Substitutions in a minibinder against FliS

The target is the flagellar protein FliS from Bacillus sp. FJAT-27225.

Target sequence: MDIETLEELLLGNTGLLISLRMGDGVQQVKVSQIIEVIDHLSEEWAESESIPKKAANLFVDLYAAAYSTLGLYSEEEMIRIEDAVDKIMDSVRKCWSDKTV

Starting binder sequence: PTIFEILVEKIKNFKDPELAKKLIALMKEIVDMANDPNAEPDFAKIDAIILKIGRTIMQAPPEEKEEYIKLFRKFMKEQMEKLLQ

The predicted pose of the binder on its target:
């Protein structure tokens, strides 16, 4: 599990952000895979004072695209998408959480 | 016919013609981007336009909002397929 895997899960032709822009919503299997990869990366980076610039770009793109595309969806769909994105963002925040040295 | 052409035909009889004109103009920005063979897609710009379209649909007559959303989703699916080629 690496940052290239995360990029494919988000921005590949069947990626989360592509599906959102197409009006296809979120697939829960994809959401779970993304959370798993981000949680793994956050553990890998736990000993570092920084995260890669590529990761920062992906996280900004994730947040921006997810919230920009909500207008494509009904209220019920929007609630499910927001819940899924919130869970992904919980994992994202782990990547820069403070740690006791 | 393209989804954009179908959409233009369907919304010409909707209650707010000025809102329909704004939506057509915004959607045409995406169409022009998807049809430009010499440029790579600018997804940040596409996302900004999607947001503006969504906000414009929120101002539509309540009885027409669901149909606008359905047409907008079909439109975006068509354009994203072109952009990803």
């Amino acid at each position: 599990m690496d940052i290239e895997t995360l990029e494919e899960l988000l921005l590949g032709n069947t990626g989360l952000l592509i599906s959102l822009r197409m009006g296809d919503g979120v697939q829960q299997v994809k959401v779970s895979q993304i959370i798993e990869v981000i949680d793994h990366l956050s553990e890998e980076w736990a000993e570092s004072e920084s995260i890669p610039k590529k990761a920062a770009n992906l996280f900004v793109d994730l947040y921006a695209a997810a919230y920009s595309t909500l207008g494509l969806y009904s209220e019920e769909e929007m609630i499910r998408i927001e819940d899924a994105v919130d869970k992904i963002m919980d994992s994202v925040r782990k990547c820069w959480s403070d740690k006791t040295v | 016919p393209t989804i954009f052409e179908i959409l233009v035909e369907k919304i010409k009889n909707f209650k707010d013609p000025e809102l329909a004109k704004k939506l057509i103009a915004l959607m045409k920005e995406i169409v022009d981007m998807a049809n430009d063979p010499n440029a790579e897609p600018d997804f940040a710009k596409i996302d900004a336009i999607i947001l503006k379209i969504g906000r414009t649909i929120m101002q539509a007559p309540p009885e027409e909002k669901e149909e606008y959303i359905k047409l907008f989703r079909k439109f975006m699916k068509e354009q994203m397929e072109k952009l990803l080629q």

All structures and outcomes here come from prediction rather than measurement, and real binding may differ.

1. The first round changes binder R to N at position 73 and L to I at position 84, both in helix 4, and is inferior by the score. Binder R73 hydrogen-bonds to the target's G23 backbone, lies against its L72 and Y73, and forms a salt bridge with its E77. The short, neutral asparagine only grazes the target. I84 keeps the contact with target I18 and adds N13, so the lost arginine interactions are the likelier cost. The starting design remains the baseline.

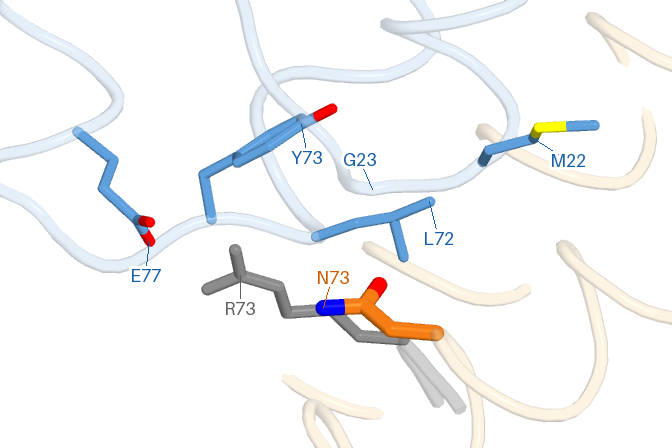
R to N at binder position 73 near target G23, L72, Y73 and E77, with the old side chain gray, the new one orange and target residues blue. Here and below, any dashes link polar atoms that lie close in one sampled model; the discussion ignores those that don't recur across predictions.

2. F to D at position 43, in helix 3, together with M to Q at position 80, is predicted to destabilize the complex severely. In the baseline, F43 rests against target R21, while M80 nestles among target I18, R21 and M22. The variant cannot be placed reliably, so its contacts are unknown, but both substitutions put polar groups where hydrophobic ones cover the target.

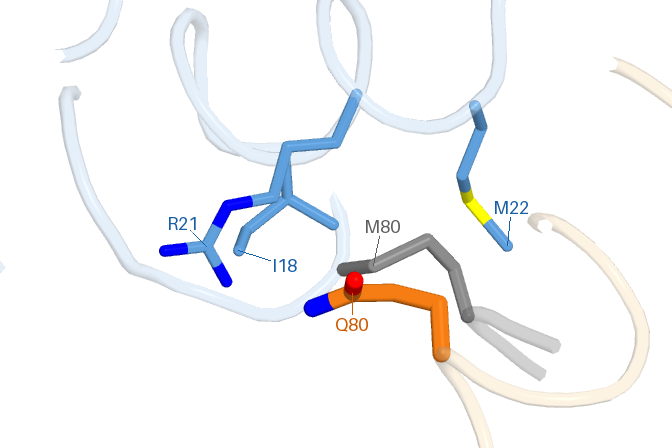
M to Q at binder position 80, with target I18, R21 and M22.

3. The calculation strongly disfavors I to V at position 50 combined with R to F at position 73. No dependable binding mode emerges. Valine would offer less surface to target T69 and L72, which I50 touches from helix 3, and phenylalanine can supply neither the arginine's hydrogen bond nor its charge.

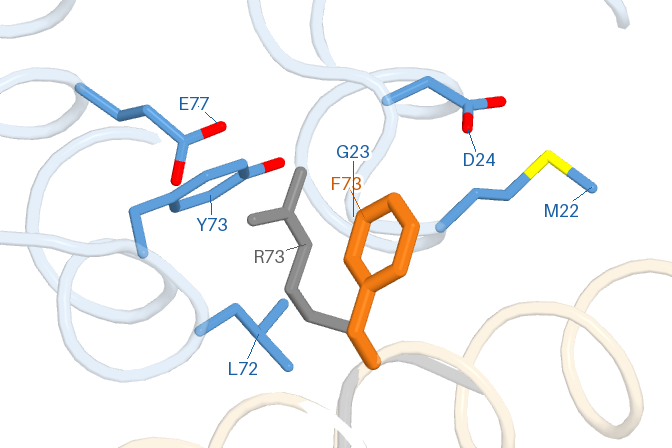
R to F at binder position 73, overlaid on the baseline pose, with target G23, L72, Y73 and E77.

4. Next come D to Y at position 47 and R to L at position 73, a pair predicted to be very damaging. Binder D47, in helix 3, forms a salt bridge with target R21 and touches target A65. The variant thus gives up a charge pair on each contacting helix, which may explain why its docking is uncertain.

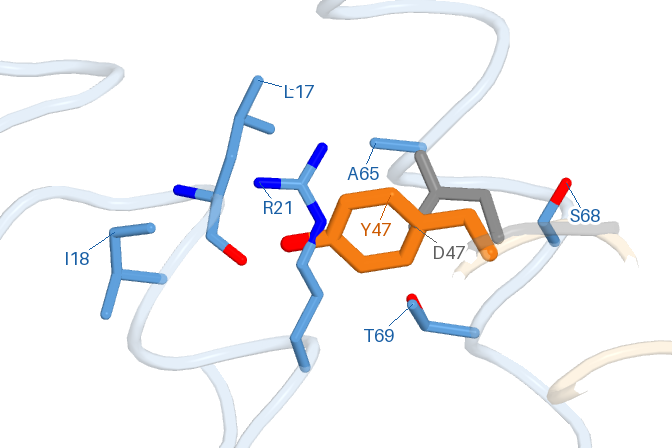
D to Y at binder position 47, overlaid on the baseline pose, with target R21, A65, S68 and T69.

5. On its own, I to E at position 50 is far inferior by the score and leaves no trustworthy pose. The isoleucine covers target T69 and L72. A carboxylate there would probably have to shed water against a largely nonpolar patch, and the nearby target R21 evidently does not compensate.

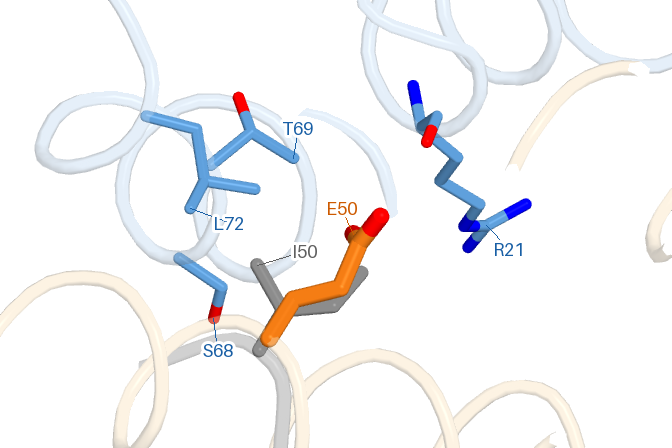
I to E at binder position 50, with target R21, S68, T69 and L72.

6. R to Y at position 73, also alone, is predicted to destabilize the complex greatly. The model no longer settles on an arrangement. Tyrosine can donate a hydrogen bond, but its rigid, neutral ring is presumably a poor stand-in for a flexible cation that reaches both the target's G23 backbone and its E77.

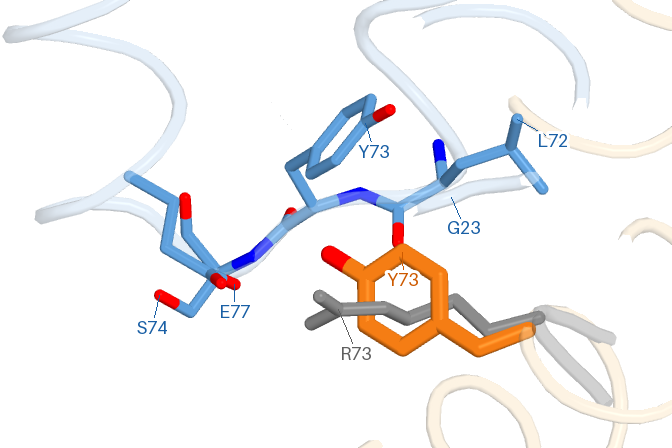
R to Y at binder position 73, overlaid on the baseline pose, with target G23, L72, Y73 and E77.

7. Pairing D to Q at position 47 with K to W at position 77 is heavily disfavored by the calculation. Binder K77, in helix 4, forms a salt bridge with target D24, so this substitution and the one facing target R21 each remove a complementary charge. Without a credible pose, their effects cannot be separated.

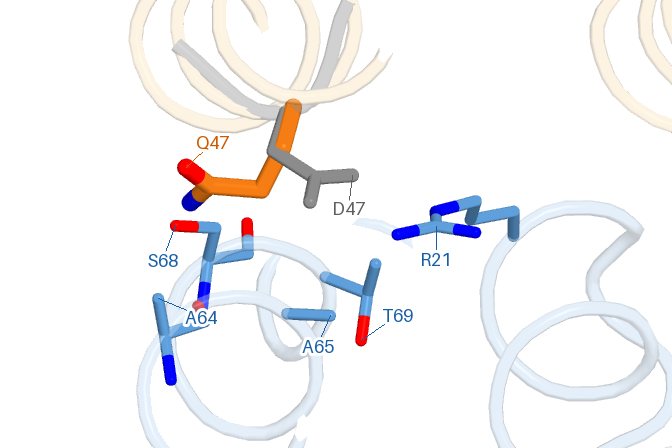
D to Q at binder position 47, overlaid on the baseline pose, with target R21, A65 and S68.

8. F to Y at position 43 and D to V at position 47 are together predicted to be highly damaging. Both original residues contact target R21, and the variant has no well-defined placement. Tyrosine keeps the ring whereas valine discards the charge, making position 47 the more natural suspect, though the pair does not prove it.

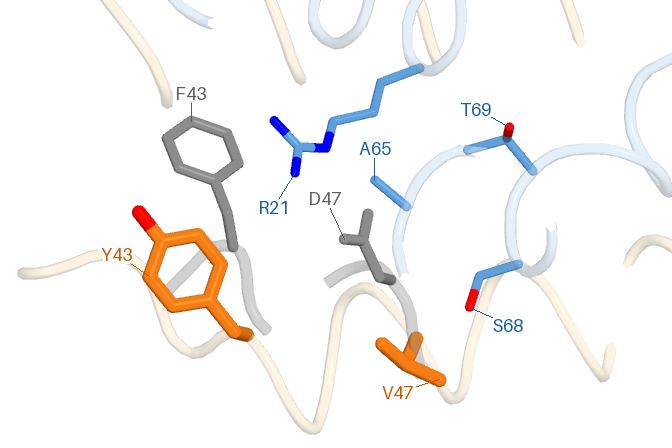
F to Y at binder position 43 and D to V at 47, overlaid on the baseline pose, with target R21 and A65.

9. With L to Y at position 71 and F to Y at position 72, both in helix 4, the design is superior by the score. Position 71 has no consistent target contact before or after. Binder F72 touches only target L72; the tyrosine keeps that contact, adds target M22 and hydrogen-bonds to the target's R21 backbone. That hydroxyl is a plausible source of the gain, but the whole pose also shifts. Binder I50 now reaches target R21, and binder M58 and K65 engage target G71. Meanwhile, binder R73 leaves target Y73 and E77, and binder M76 leaves target L72. This variant becomes the baseline.

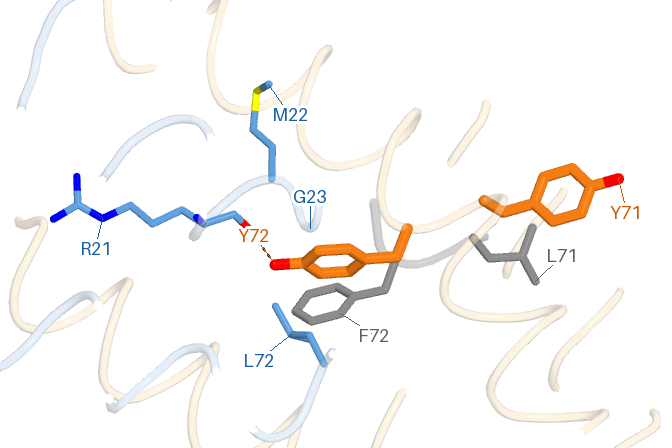
L to Y at binder position 71 and F to Y at 72, with the old binder overlaid on the new pose beside target R21, M22 and L72.

10. I to V at position 69 with Y to W at position 72 is far inferior by the score. Binder I69, in helix 4, sits against target L72, which the smaller valine scarcely reaches. Tryptophan still touches that leucine but loses target M22 and the hydrogen bond to the target's R21 backbone. Binder I50 also parts from target L72, so the packing appears to loosen on several sides.

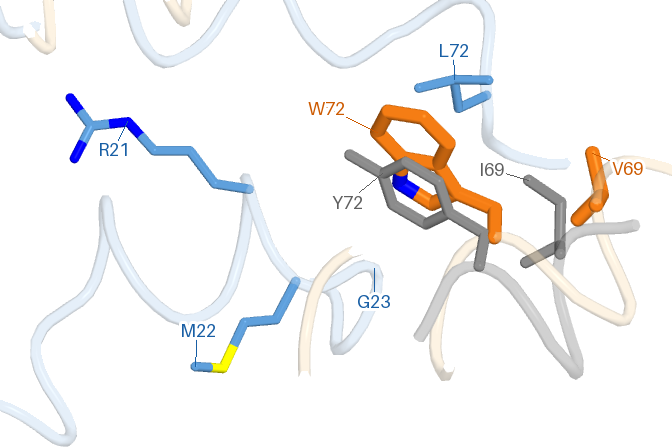
I to V at binder position 69 and Y to W at 72, with target R21, M22 and L72.

11. F to L at position 14, in a binder loop, is predicted to be advantageous. Neither side chain makes a lasting contact with the target. Elsewhere, binder K77 gains contact with target M22 and binder M80 with target I18, while binder K65 loses hydrogen bonds to the target's G71 and Y73 backbone. The effect is presumably indirect, and the contacts do not clearly explain it. L14 joins the baseline.

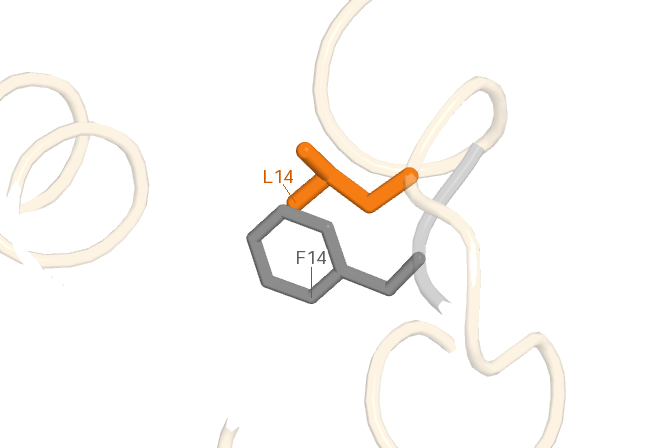
F to L at binder position 14, with no target residue close enough to draw.

12. D to S at position 47 plus I to V at position 50 is predicted to destabilize the complex substantially, and no convincing pose remains. Serine cannot replace the salt bridge to target R21, and valine trims a side chain that now spans target R21, T69 and L72. Either could undermine the seating of helix 3.

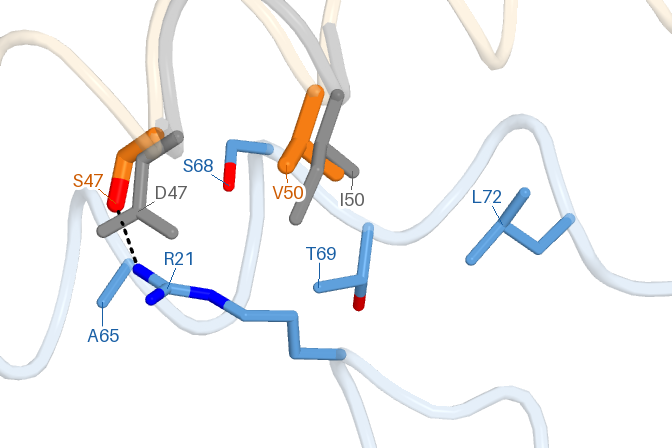
D to S at binder position 47 and I to V at 50, with target R21, A65, T69 and L72.

13. Combining D to V at position 47 with L to I at position 84 is strongly disfavored by the calculation. The binder's placement becomes unreliable. Isoleucine at 84 still reached target I18 in round 1, albeit in an earlier baseline, so suspicion again falls on losing the charge opposite target R21.

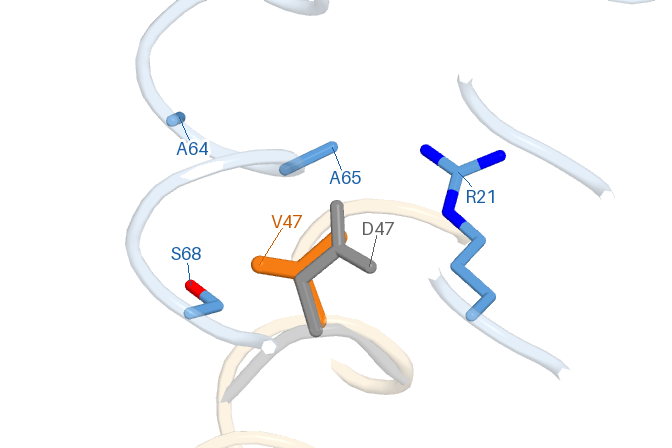
D to V at binder position 47, overlaid on the baseline pose, with target R21, A65 and S68.

14. R to Y at position 73, now with M to Q at position 80, is predicted to be severely damaging, with no secure docking. In this baseline the arginine merely rests on target G23, so a broken salt bridge cannot be the explanation. The ring may fit poorly there, or glutamine may be too polar for target I18 and M22.

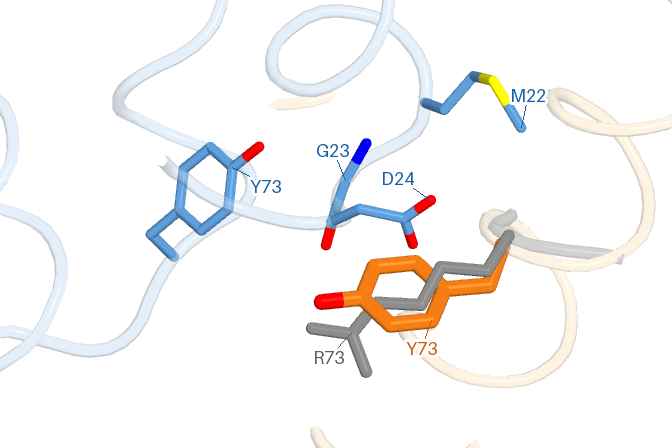
R to Y at binder position 73, overlaid on the baseline pose, with target G23, D24 and Y73.

15. The variant carrying D to S at position 47 and L to V at position 51 is much inferior by the score. Its pose is too uncertain to read. Besides giving up the pairing with target R21, it shortens the helix 3 leucine that leans on target S68, possibly opening a gap.

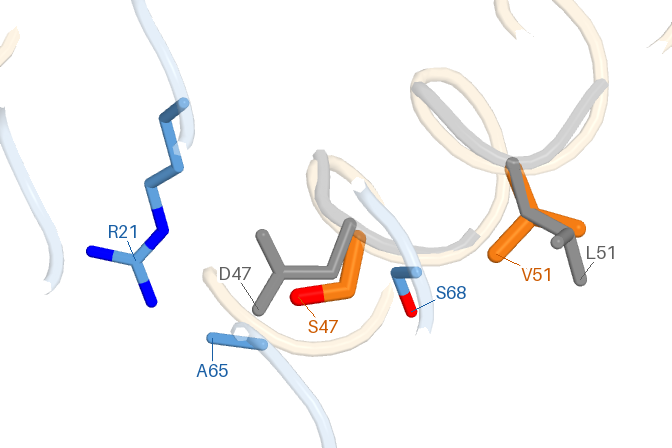
D to S at binder position 47 and L to V at 51, with target R21, A65 and S68.

16. M to Q at position 58, in helix 3, and I to Q at position 69 are jointly predicted to stabilize the complex. Binder Q58 keeps the methionine's contact with target G71 and adds hydrogen bonds to the target backbone at G71 and Y73. Binder Q69 trades nonpolar contact with target L72 for a hydrogen bond to its backbone. Amides likely suit this site because the target helix gives way to a loop, leaving backbone groups available. Neither substitution is tested alone, and both enter the baseline.

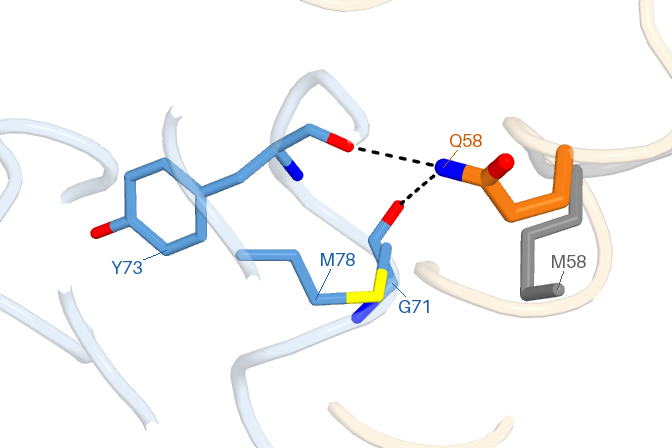
M to Q at binder position 58, with target G71, Y73 and M78.

17. M to W at position 76 and L to T at position 84, both in helix 4, are sharply disfavored by the calculation. Tryptophan retains the methionine's contact with target M22, and it also touches target R21 and hydrogen-bonds to its backbone. However, threonine no longer holds target I18, binder F43 loses target R21, and binder Y72 loses target M22. The bulky indole may displace its neighbors, or the loss at position 84 may dominate.

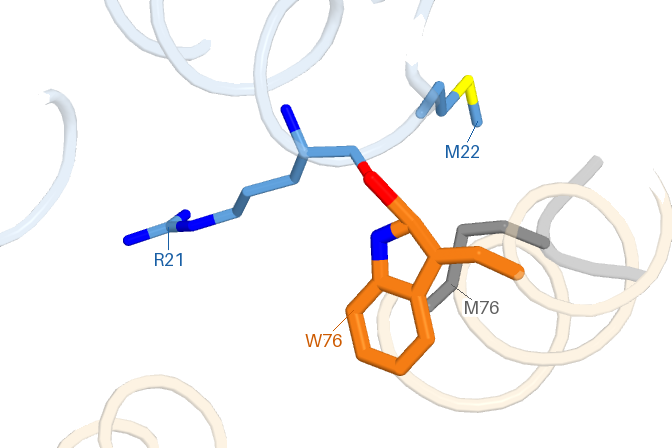
M to W at binder position 76, with target R21 and M22.

The best design is the baseline from round 16, which carries L14, Q58, Q69, Y71 and Y72. It is far superior to the start by the score, and its interface is predicted with confidence.

Final binder sequence: PTIFEILVEKIKNLKDPELAKKLIALMKEIVDMANDPNAEPDFAKIDAIILKIGRTIQQAPPEEKEEYQKYYRKFMKEQMEKLLQ

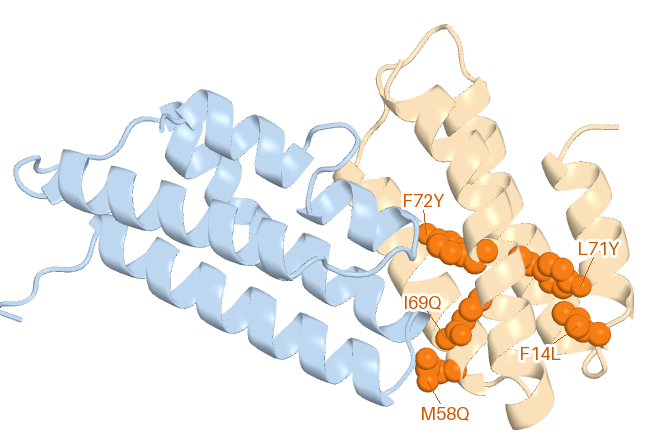
The whole final complex, with the target pale blue, the binder pale orange and side chains that differ from the start as orange spheres.

The predictions favor a binder that surrounds target R21, with an acid at position 47, a ring at 43 and a tyrosine at 72 that bonds to the target backbone. They also favor nonpolar packing: binder I50 on target T69 and L72, binder L51 on target S68, and binder M76, M80 and L84 over the target's I18 and M22 patch. Binder K77 adds contact with target M22. Toward the exposed backbone of target G71 to Y73, glutamines at 58 and 69 are favored as a pair.

The clearest things to avoid are glutamate at 50 and, at least in the starting pose, tyrosine at 73, where no variant does as well as those with arginine. Every variant lacking D47 also fares badly, as do those with smaller side chains at 50 or 51, glutamine at 80, threonine at 84, or tryptophan at 72, 76 or 77, although each of these comes with a second substitution.